A tyrosine on a helix of bacterial (S)-2-hydroxypropylphosphonic acid epoxidase marks the target site, which also includes a phenylalanine, aliphatic residues, threonines and several acidic side chains. The binder is a helical miniprotein of 67 residues that meets this surface mainly through its second and third helices. All structures and binding outcomes described here are computed, not measured.

Target sequence: MSLPSTFDRDISRRIKDLRDALDITPDELAKRVGCTPEEITNYESGSGEVPVSYLYALAKATGVDLTALITGSEAKLHQYCLVKKNQGLAVTRRKAYKYQALAYRFNRPSMEPFLVTVPPREREELEFNHHAGEEFIYLLEGRLELLLGKDVVVMNPHDSLYFSSTIPHAMRGLDGKEALFLDVIN

Starting binder sequence: SRRPVTEEEAEELRRENREYILEYVPEEYKERQLRLLEEILRVGREEGLSYEELERIFSLIFSAFRR

In silico complex, binder last:
């Protein structure tokens, strides 16, 4: 049997530390989570991978965020999270655009703010997308063309737009320049 | 009030996060992170998580191992 990765050993240590902090036995936790005490002891041992199904159930039973169990991040993130200038989390949502998540550490957010950079392109190059929810866009720099279904919307700096994300949409910067905007997705 | 992720949305998340892992995660973690991606998608769909909840989870997890 190969040795588990540092990633997996850290998860095992973290879930053991959580149970120790709660001062409960494997038998008591097993009842809350819906598994056997032997499974819990095995997961905590660091000898293998801990299933995500267990981690999810543990997170639900204890109120700890699943991502905290997997990554080891902390604490107060259900009240606020401050992200300083240039400390946004680069993410890959759409290949065509650059996204930085601005509230990535907040637990269970109801809104997801991003800073988005959209390159200039020809309309024929655009790929439309859609998803559940609604979006609010506030343009910071450049000029933005948004194709919304069959409509064309042009935004100048400090224009704002609210729309249903279920409408197929695609975007491009105008005038050969990138457009930069705040995008709040709900 | 957020609805569970659709099949189409889940496939989009898989594709985009797979690309992220292959491009930005160090080689020694790639195989494990790819398995983690699939496992989280499966459990998240079973538990009724939304597109936004899953996207947040993936963003936090995979960025933690970015180079």
């Amino acid at each position: 049997m190969s040795l588990p990765s540092t990633f997996d050993r850290d998860i095992s240590r973290r879930i053991k530390d959580l149970r120790d902090a709660l001062d409960i036995t494997p038998d008591e936790l097993a009842k809350r989570v819906g598994c056997t005490p032997e499974e819990i002891t095995n997961y905590e041992s660091g000898s293998g991978e801990v299933p995500v199904s267990y981690l999810y159930a543990l997170a639900k039973a204890t109120g700890v965020d699943l991502t905290a169990l997997i990554t080891g991040s902390e604490a107060k993130l259900h009240q606020y999270c401050l992200v300083k200038k240039n400390q946004g989390l680069a993410v890959t949502r759409r290949k065509a655009y650059k996204y930085q998540a601005l509230a990535y550490r907040f637990n269970r957010p109801s809104m997801e703010p991003f800073l988005v950079t959209v390159p200039p392109r020809e309309r024929e190059e655009l790929e439309f997308n859609h998803h559940a929810g609604e979006e609010f866009i506030y343009l910071l720099e450049g000029r933005l063309e948004l194709l919304l279904g069959k409509d064309v919307v042009v935004m100048n700096p400090h224009d704002s737009l609210y729309f249903s994300s279920t409408i197929p949409h695609a975007m491009r910067g105008l005038d050969g320049k990138e457009a930069l905007f705040l995008d709040v997705i709900n | 009030s957020r609805r569970p992720v659709t099949e189409e949305e889940a496939e989009e998340l898989r594709r985009e996060n797979r690309e992220y892992i292959l491009e930005y995660v160090p080689e020694e973690y790639k195989e494990r992170q790819l398995r983690l991606l699939e496992e989280i998608l499966r459990v998240g769909r079973e538990e009724g998580l939304s597109y936004e909840e899953l996207e947040r989870i993936f963003s936090l997890i995979f960025s933690a191992f970015r180079r």

Each mutant is made from, and compared with, the best design so far, called the parent. All changes are in the binder.

The first mutant, Leu60Glu, replaces a helix 3 leucine that rests against target Thr67 and Tyr104. Predicted affinity increases greatly, and this mutant becomes the parent. The binder shifts, and Glu60 keeps the contact with Thr67 while adding a hydrogen bond to it. That bond may outweigh the cost of bringing a negative charge near target Asp65.

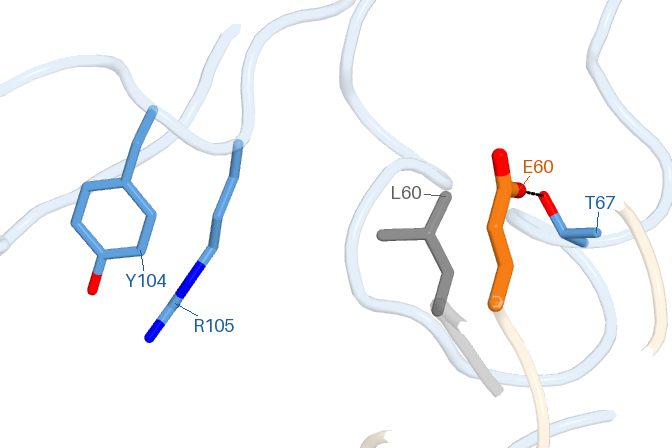
Leu60Glu, with the old side chain in gray, the new one in orange, and target Thr67, Tyr104 and Arg105 in blue. In every panel, a dashed line is a polar contact in that particular model; some don't hold up in repeat predictions, and the text doesn't count them.

Leu49Met alters a loop residue that lies against target Tyr56. Predicted binding is essentially unchanged, and the parent is kept. Methionine touches the same ring, suggesting that a flexible nonpolar chain of similar size serves as well as leucine.

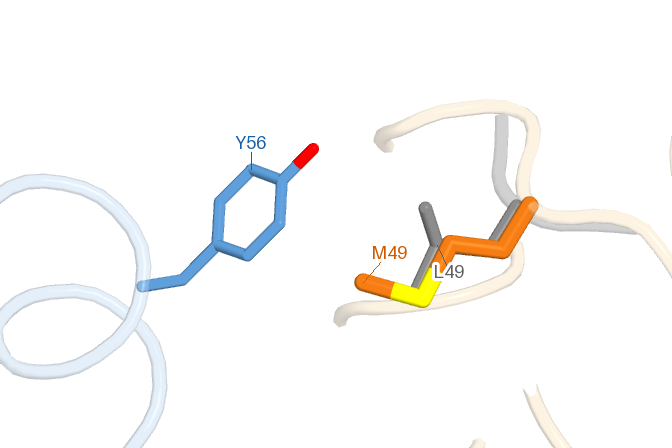
Leu49Met beside target Tyr56.

Arg32Ser and Val43Ser are introduced together in helix 2. The arginine contacts target Phe7 and forms salt bridges with Asp8 and Glu49, while the valine sits against target Val52, Ser53 and Tyr56. The modelled interaction gets much weaker. Ser32 has no lasting contact, and Ser43 hydrogen bonds to Glu49 in a shifted pose that also disrupts contacts of binder Arg35, Leu36 and Glu39. Lost charge pairing and lost nonpolar surface could both contribute.

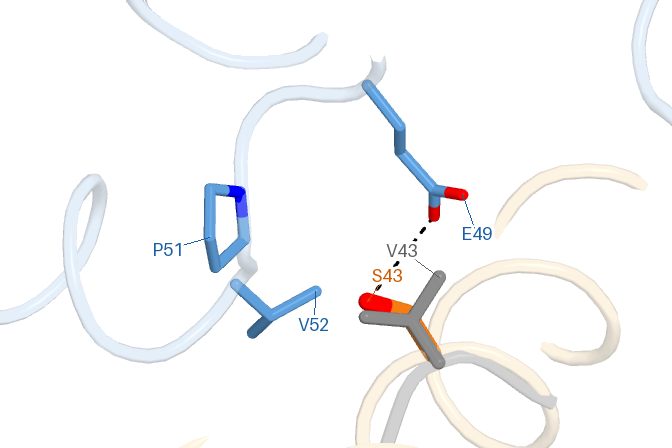
Val43Ser near target Glu49, Pro51 and Val52, with the old binder laid onto the new pose.

Arg32Tyr replaces the same salt-bridging arginine, this time alongside Gln33Ile, at a glutamine that only grazes target Phe7. The pair is predicted to destabilize the complex severely. Tyr32 contacts target Ser5, Phe7, Asp8 and Glu49 and hydrogen bonds to Asp8, but Ile33 finds no consistent partner. The binder moves, and its Glu39 loses a hydrogen bond to the target backbone. A neutral ring probably substitutes poorly for a cation beside two acids, although the isoleucine may share the blame.

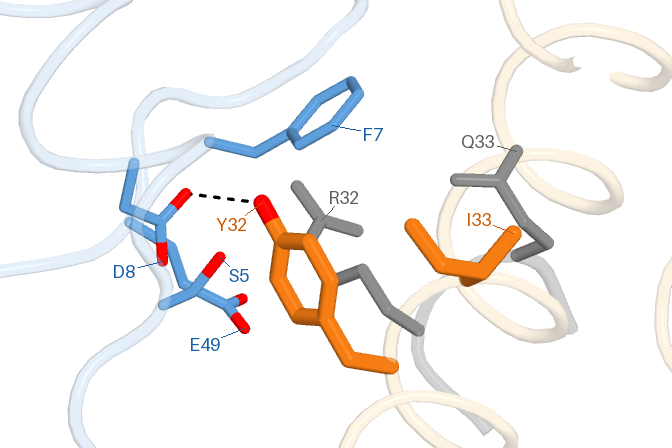
Arg32Tyr and Gln33Ile with target Ser5, Phe7, Asp8 and Glu49.

The next mutant combines Ile40Trp, at a residue touching target Val52, with Glu60Ser, at the hydrogen-bond partner of target Thr67. Predicted affinity decreases sharply. The binder cannot be placed reliably, so no new contacts can be described. Crowding by the bulky indole and loss of the glutamate's reach are both plausible causes.

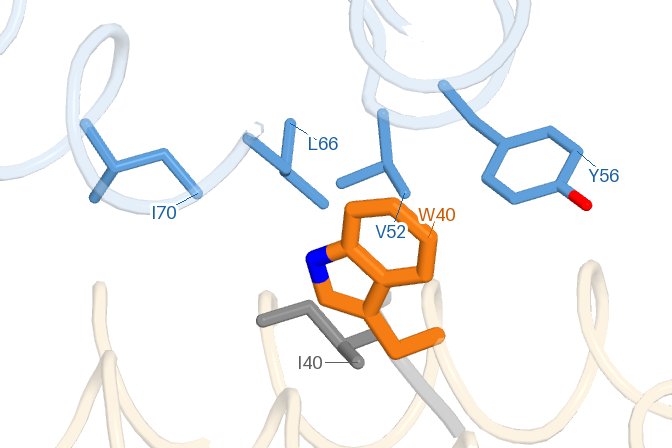
Ile40Trp among target Val52, Tyr56, Leu66 and Ile70.

Glu39Val changes a helix 2 glutamate that lies against target Pro51 and Val52 and hydrogen bonds to the Val52 backbone. Predicted binding is far weaker, and no dependable pose emerges. A valine side chain cannot accept a hydrogen bond, so this single change suggests that the backbone contact helps anchor the helix, though valine's low helix propensity may also matter.

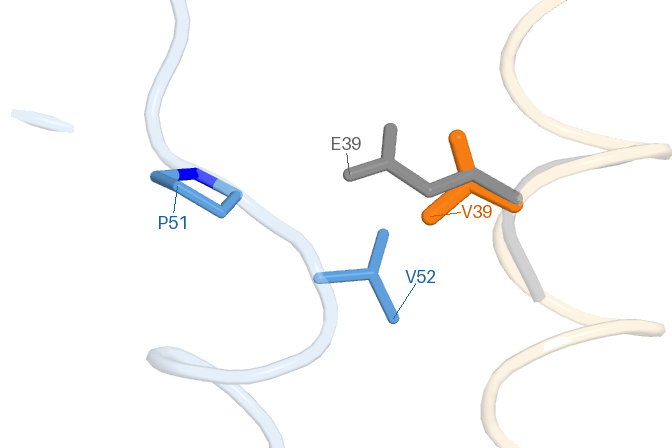
Glu39Val near target Pro51 and Val52, with the mutant laid onto the parent's pose.

Leu49Tyr returns to the loop leucine beside target Tyr56. This mutant is far inferior by the score. Tyr49 still touches Tyr56, but the pose shifts and binder Arg32 loses contact with target Phe7. Since methionine is tolerated here, the larger, rigid ring probably fits only by displacing the binder.

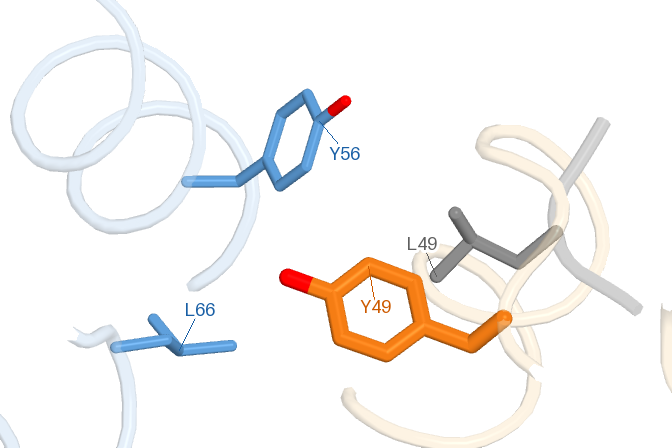
Leu49Tyr with target Tyr56 and Leu66.

Ile61Val shortens a helix 3 side chain that meets target Ile70 and Thr71. Predicted affinity holds about level, and the parent stays. Valine keeps both contacts, and binder Ala64 now reaches Thr71, which may offset the small loss of nonpolar surface.

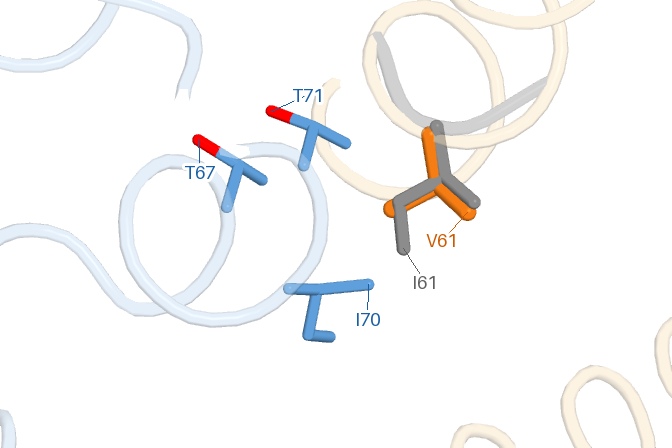
Ile61Val near target Thr67, Ile70 and Thr71, with the old binder laid onto the new pose.

Val43Leu and Glu47Met alter two helix 2 residues that contact target Tyr56, with the valine also touching target Val52 and Ser53. The modelled interaction gets weaker. Both new side chains meet Tyr56, but Leu43 lacks the valine's other contacts, and binder Leu49 leaves the ring. Although helix 3 gains contacts in the shifted pose, these apparently fail to make up for a poorer fit around the tyrosine.

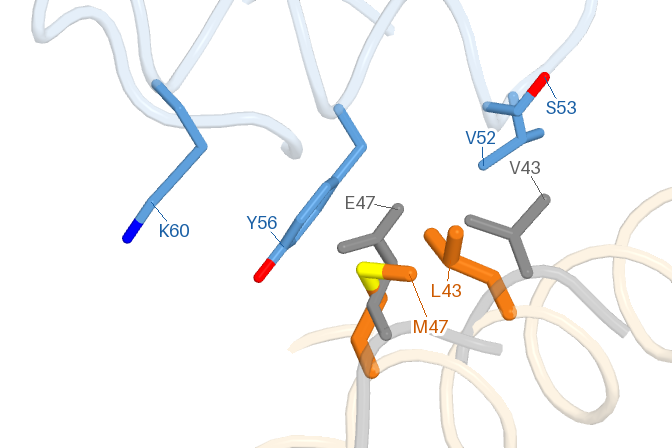
Val43Leu and Glu47Met with target Val52, Ser53, Tyr56 and Lys60.

Arg35Glu and Arg56His replace arginines that form salt bridges with target Glu49 and Asp65, respectively. Predicted affinity decreases steeply. The binder shifts, with Glu35 close to the like-charged Glu49 and His56 only brushing target Arg108. Both salt bridges are gone, which suggests that matching the target's acids matters, without showing which pair matters more.

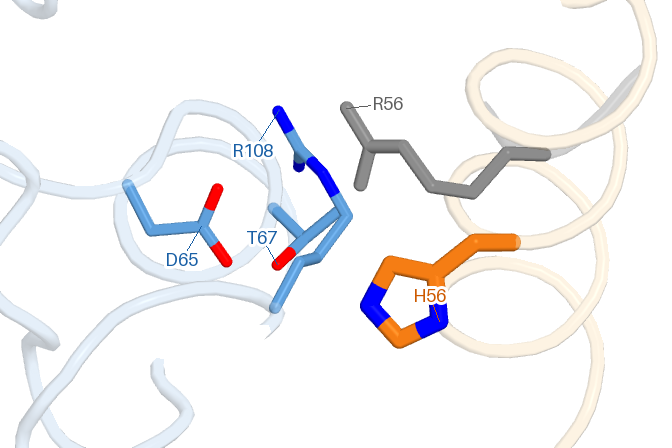
Arg56His with target Asp65, Thr67 and Arg108.

Glu19Ala changes a helix 1 residue that has no regular contact with the target. The mutant is comparable to the parent by the score and is not carried forward. The pose shifts, but alanine likewise stays out of the interface, which probably explains the tolerance.

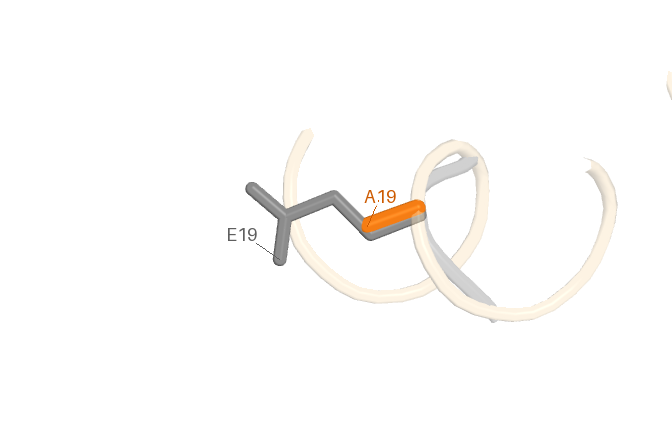
Glu19Ala, with the old binder laid onto the new pose and no target residue near enough to draw.

Arg35Asn and Glu39Ile replace the helix 2 residues that bond to target Glu49 and the Val52 backbone, respectively. Together they are predicted to destabilize the complex greatly, and the binder's position becomes uncertain. Asparagine lacks the charge and isoleucine the hydrogen-bond acceptor, so either loss could be responsible, in line with the earlier mutants at these positions.

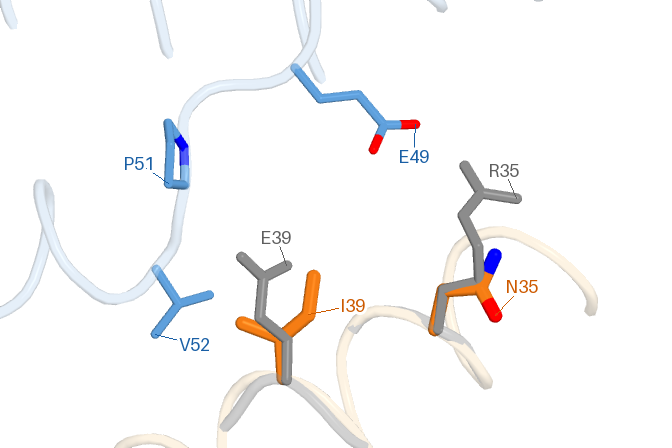
Glu39Ile and Arg35Asn near target Glu49, Pro51 and Val52, with the mutant laid onto the parent's pose.

Gln33Met and Ile57Tyr change the glutamine that skims target Phe7 and a helix 3 isoleucine that rests on target Thr67. Predicted binding is stronger, and both changes join Leu60Glu in the new parent. Met33 lies against Phe7, while Tyr57 spans target Leu66 and Thr67. As the pose adjusts, binder Leu36 moves from Phe7 to target Ile70, and binder Ile61 and Ala64 gain contacts with target Thr67 and Thr71, respectively. Fuller nonpolar packing is the likely benefit, but this mutant cannot assign it to either change.

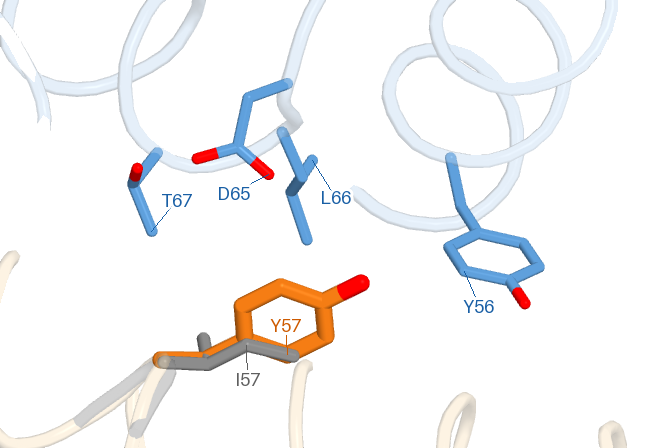
Ile57Tyr near target Tyr56, Asp65, Leu66 and Thr67, with the old binder laid onto the new pose.

Met33Leu alters the new contact with target Phe7, and the accompanying Ser59Arg replaces a helix 3 serine with no stable target partner. The modelled interaction is about as strong as before, so the parent is retained. Leu33 also lies against Phe7 and appears to do the methionine's job, while Arg59 forms no lasting contact.

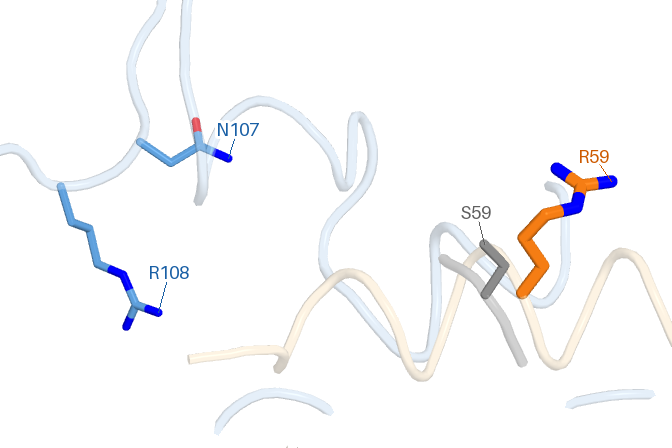
Ser59Arg with target Asn107 and Arg108.

Ser59Asn changes the same unengaged serine, together with Ala64Arg at a residue touching target Thr71. Predicted affinity stays much the same, and neither change is kept. Asn59 remains unengaged, while Arg64 contacts Thr71 and extends to target His78. The added contact brings no evident benefit, perhaps because ordering a long side chain has its own cost.

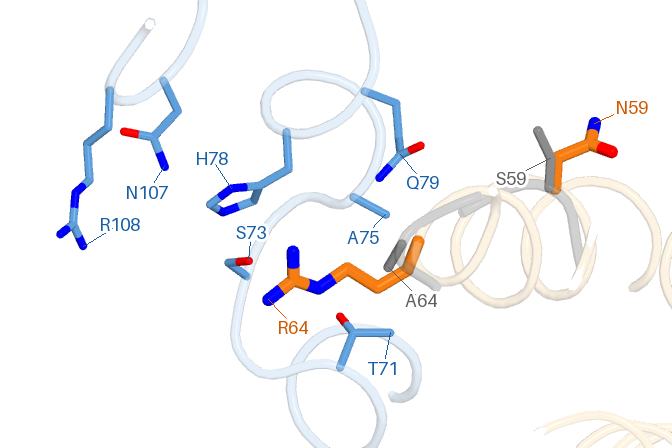
Ala64Arg and Ser59Asn with target residues including Thr71, His78, Asn107 and Arg108.

Tyr57Ile reverts the residue that spans target Leu66 and Thr67, and Ser59Phe again replaces the serine outside the interface. The result is on a par with the parent by the score, and the parent stands. Ile57 touches only Thr67, Phe59 makes no persistent contact, and binder Leu36 returns from target Ile70 to Phe7. The tyrosine thus seems dispensable, which points toward Met33 as the source of the earlier gain, although Ser59Phe prevents a clean comparison.

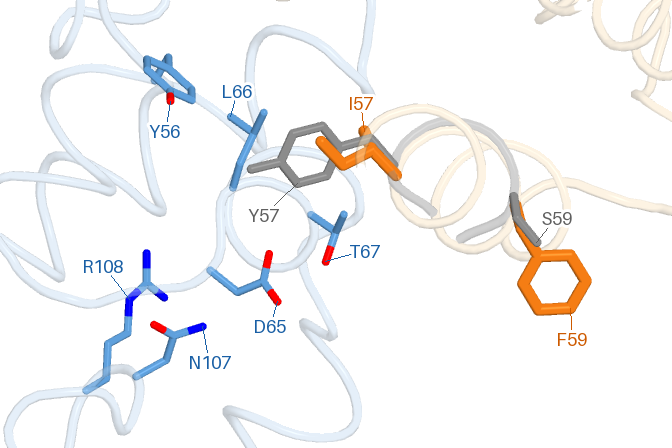
Tyr57Ile and Ser59Phe with target residues including Leu66, Thr67, Asn107 and Arg108.

The best design overall carries Gln33Met, Ile57Tyr and Leu60Glu. Its predicted binding is far stronger than that of the starting binder, and its interface is modelled with confidence.

Final binder sequence: SRRPVTEEEAEELRRENREYILEYVPEEYKERMLRLLEEILRVGREEGLSYEELERYFSEIFSAFRR

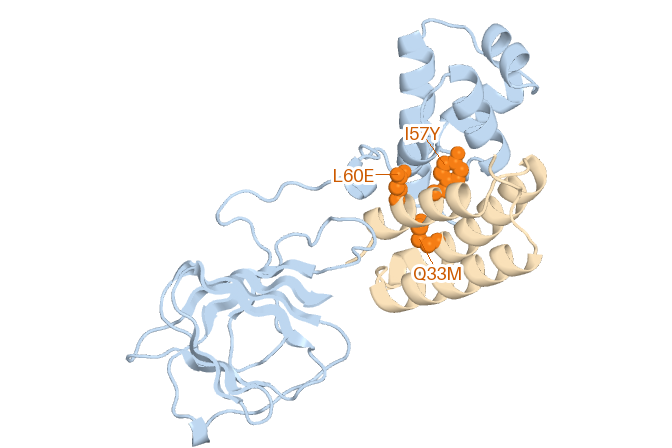
The final complex, with the target in pale blue, the binder in pale orange, and the side chains changed from the start as orange spheres.

The predictions favor a binder that combines specific polar contacts with closely fitted nonpolar ones. On helix 2, they favor Arg32 and Arg35 facing the acidic patch of target Asp8 and Glu49, Glu39 bonding to the target Val52 backbone, and methionine or leucine at position 33 against target Phe7. Binder Ile40, Val43, Glu47 and a leucine or methionine at position 49 cover the surface around target Val52 and Tyr56. On helix 3, Glu60 at target Thr67 gives the clearest gain, and Arg56 pairs with target Asp65. Tyrosine or isoleucine suits binder position 57, and isoleucine or valine suits 61, while positions 19, 59 and 64 tolerate the substitutions tried.

The clearest things to avoid are a branched nonpolar residue in place of binder Glu39 and a tyrosine at position 49. On the less direct evidence of paired changes, the predictions also disfavor removing the salt-bridging arginines, placing a bulky ring at position 40, and exchanging Val43 for serine or leucine.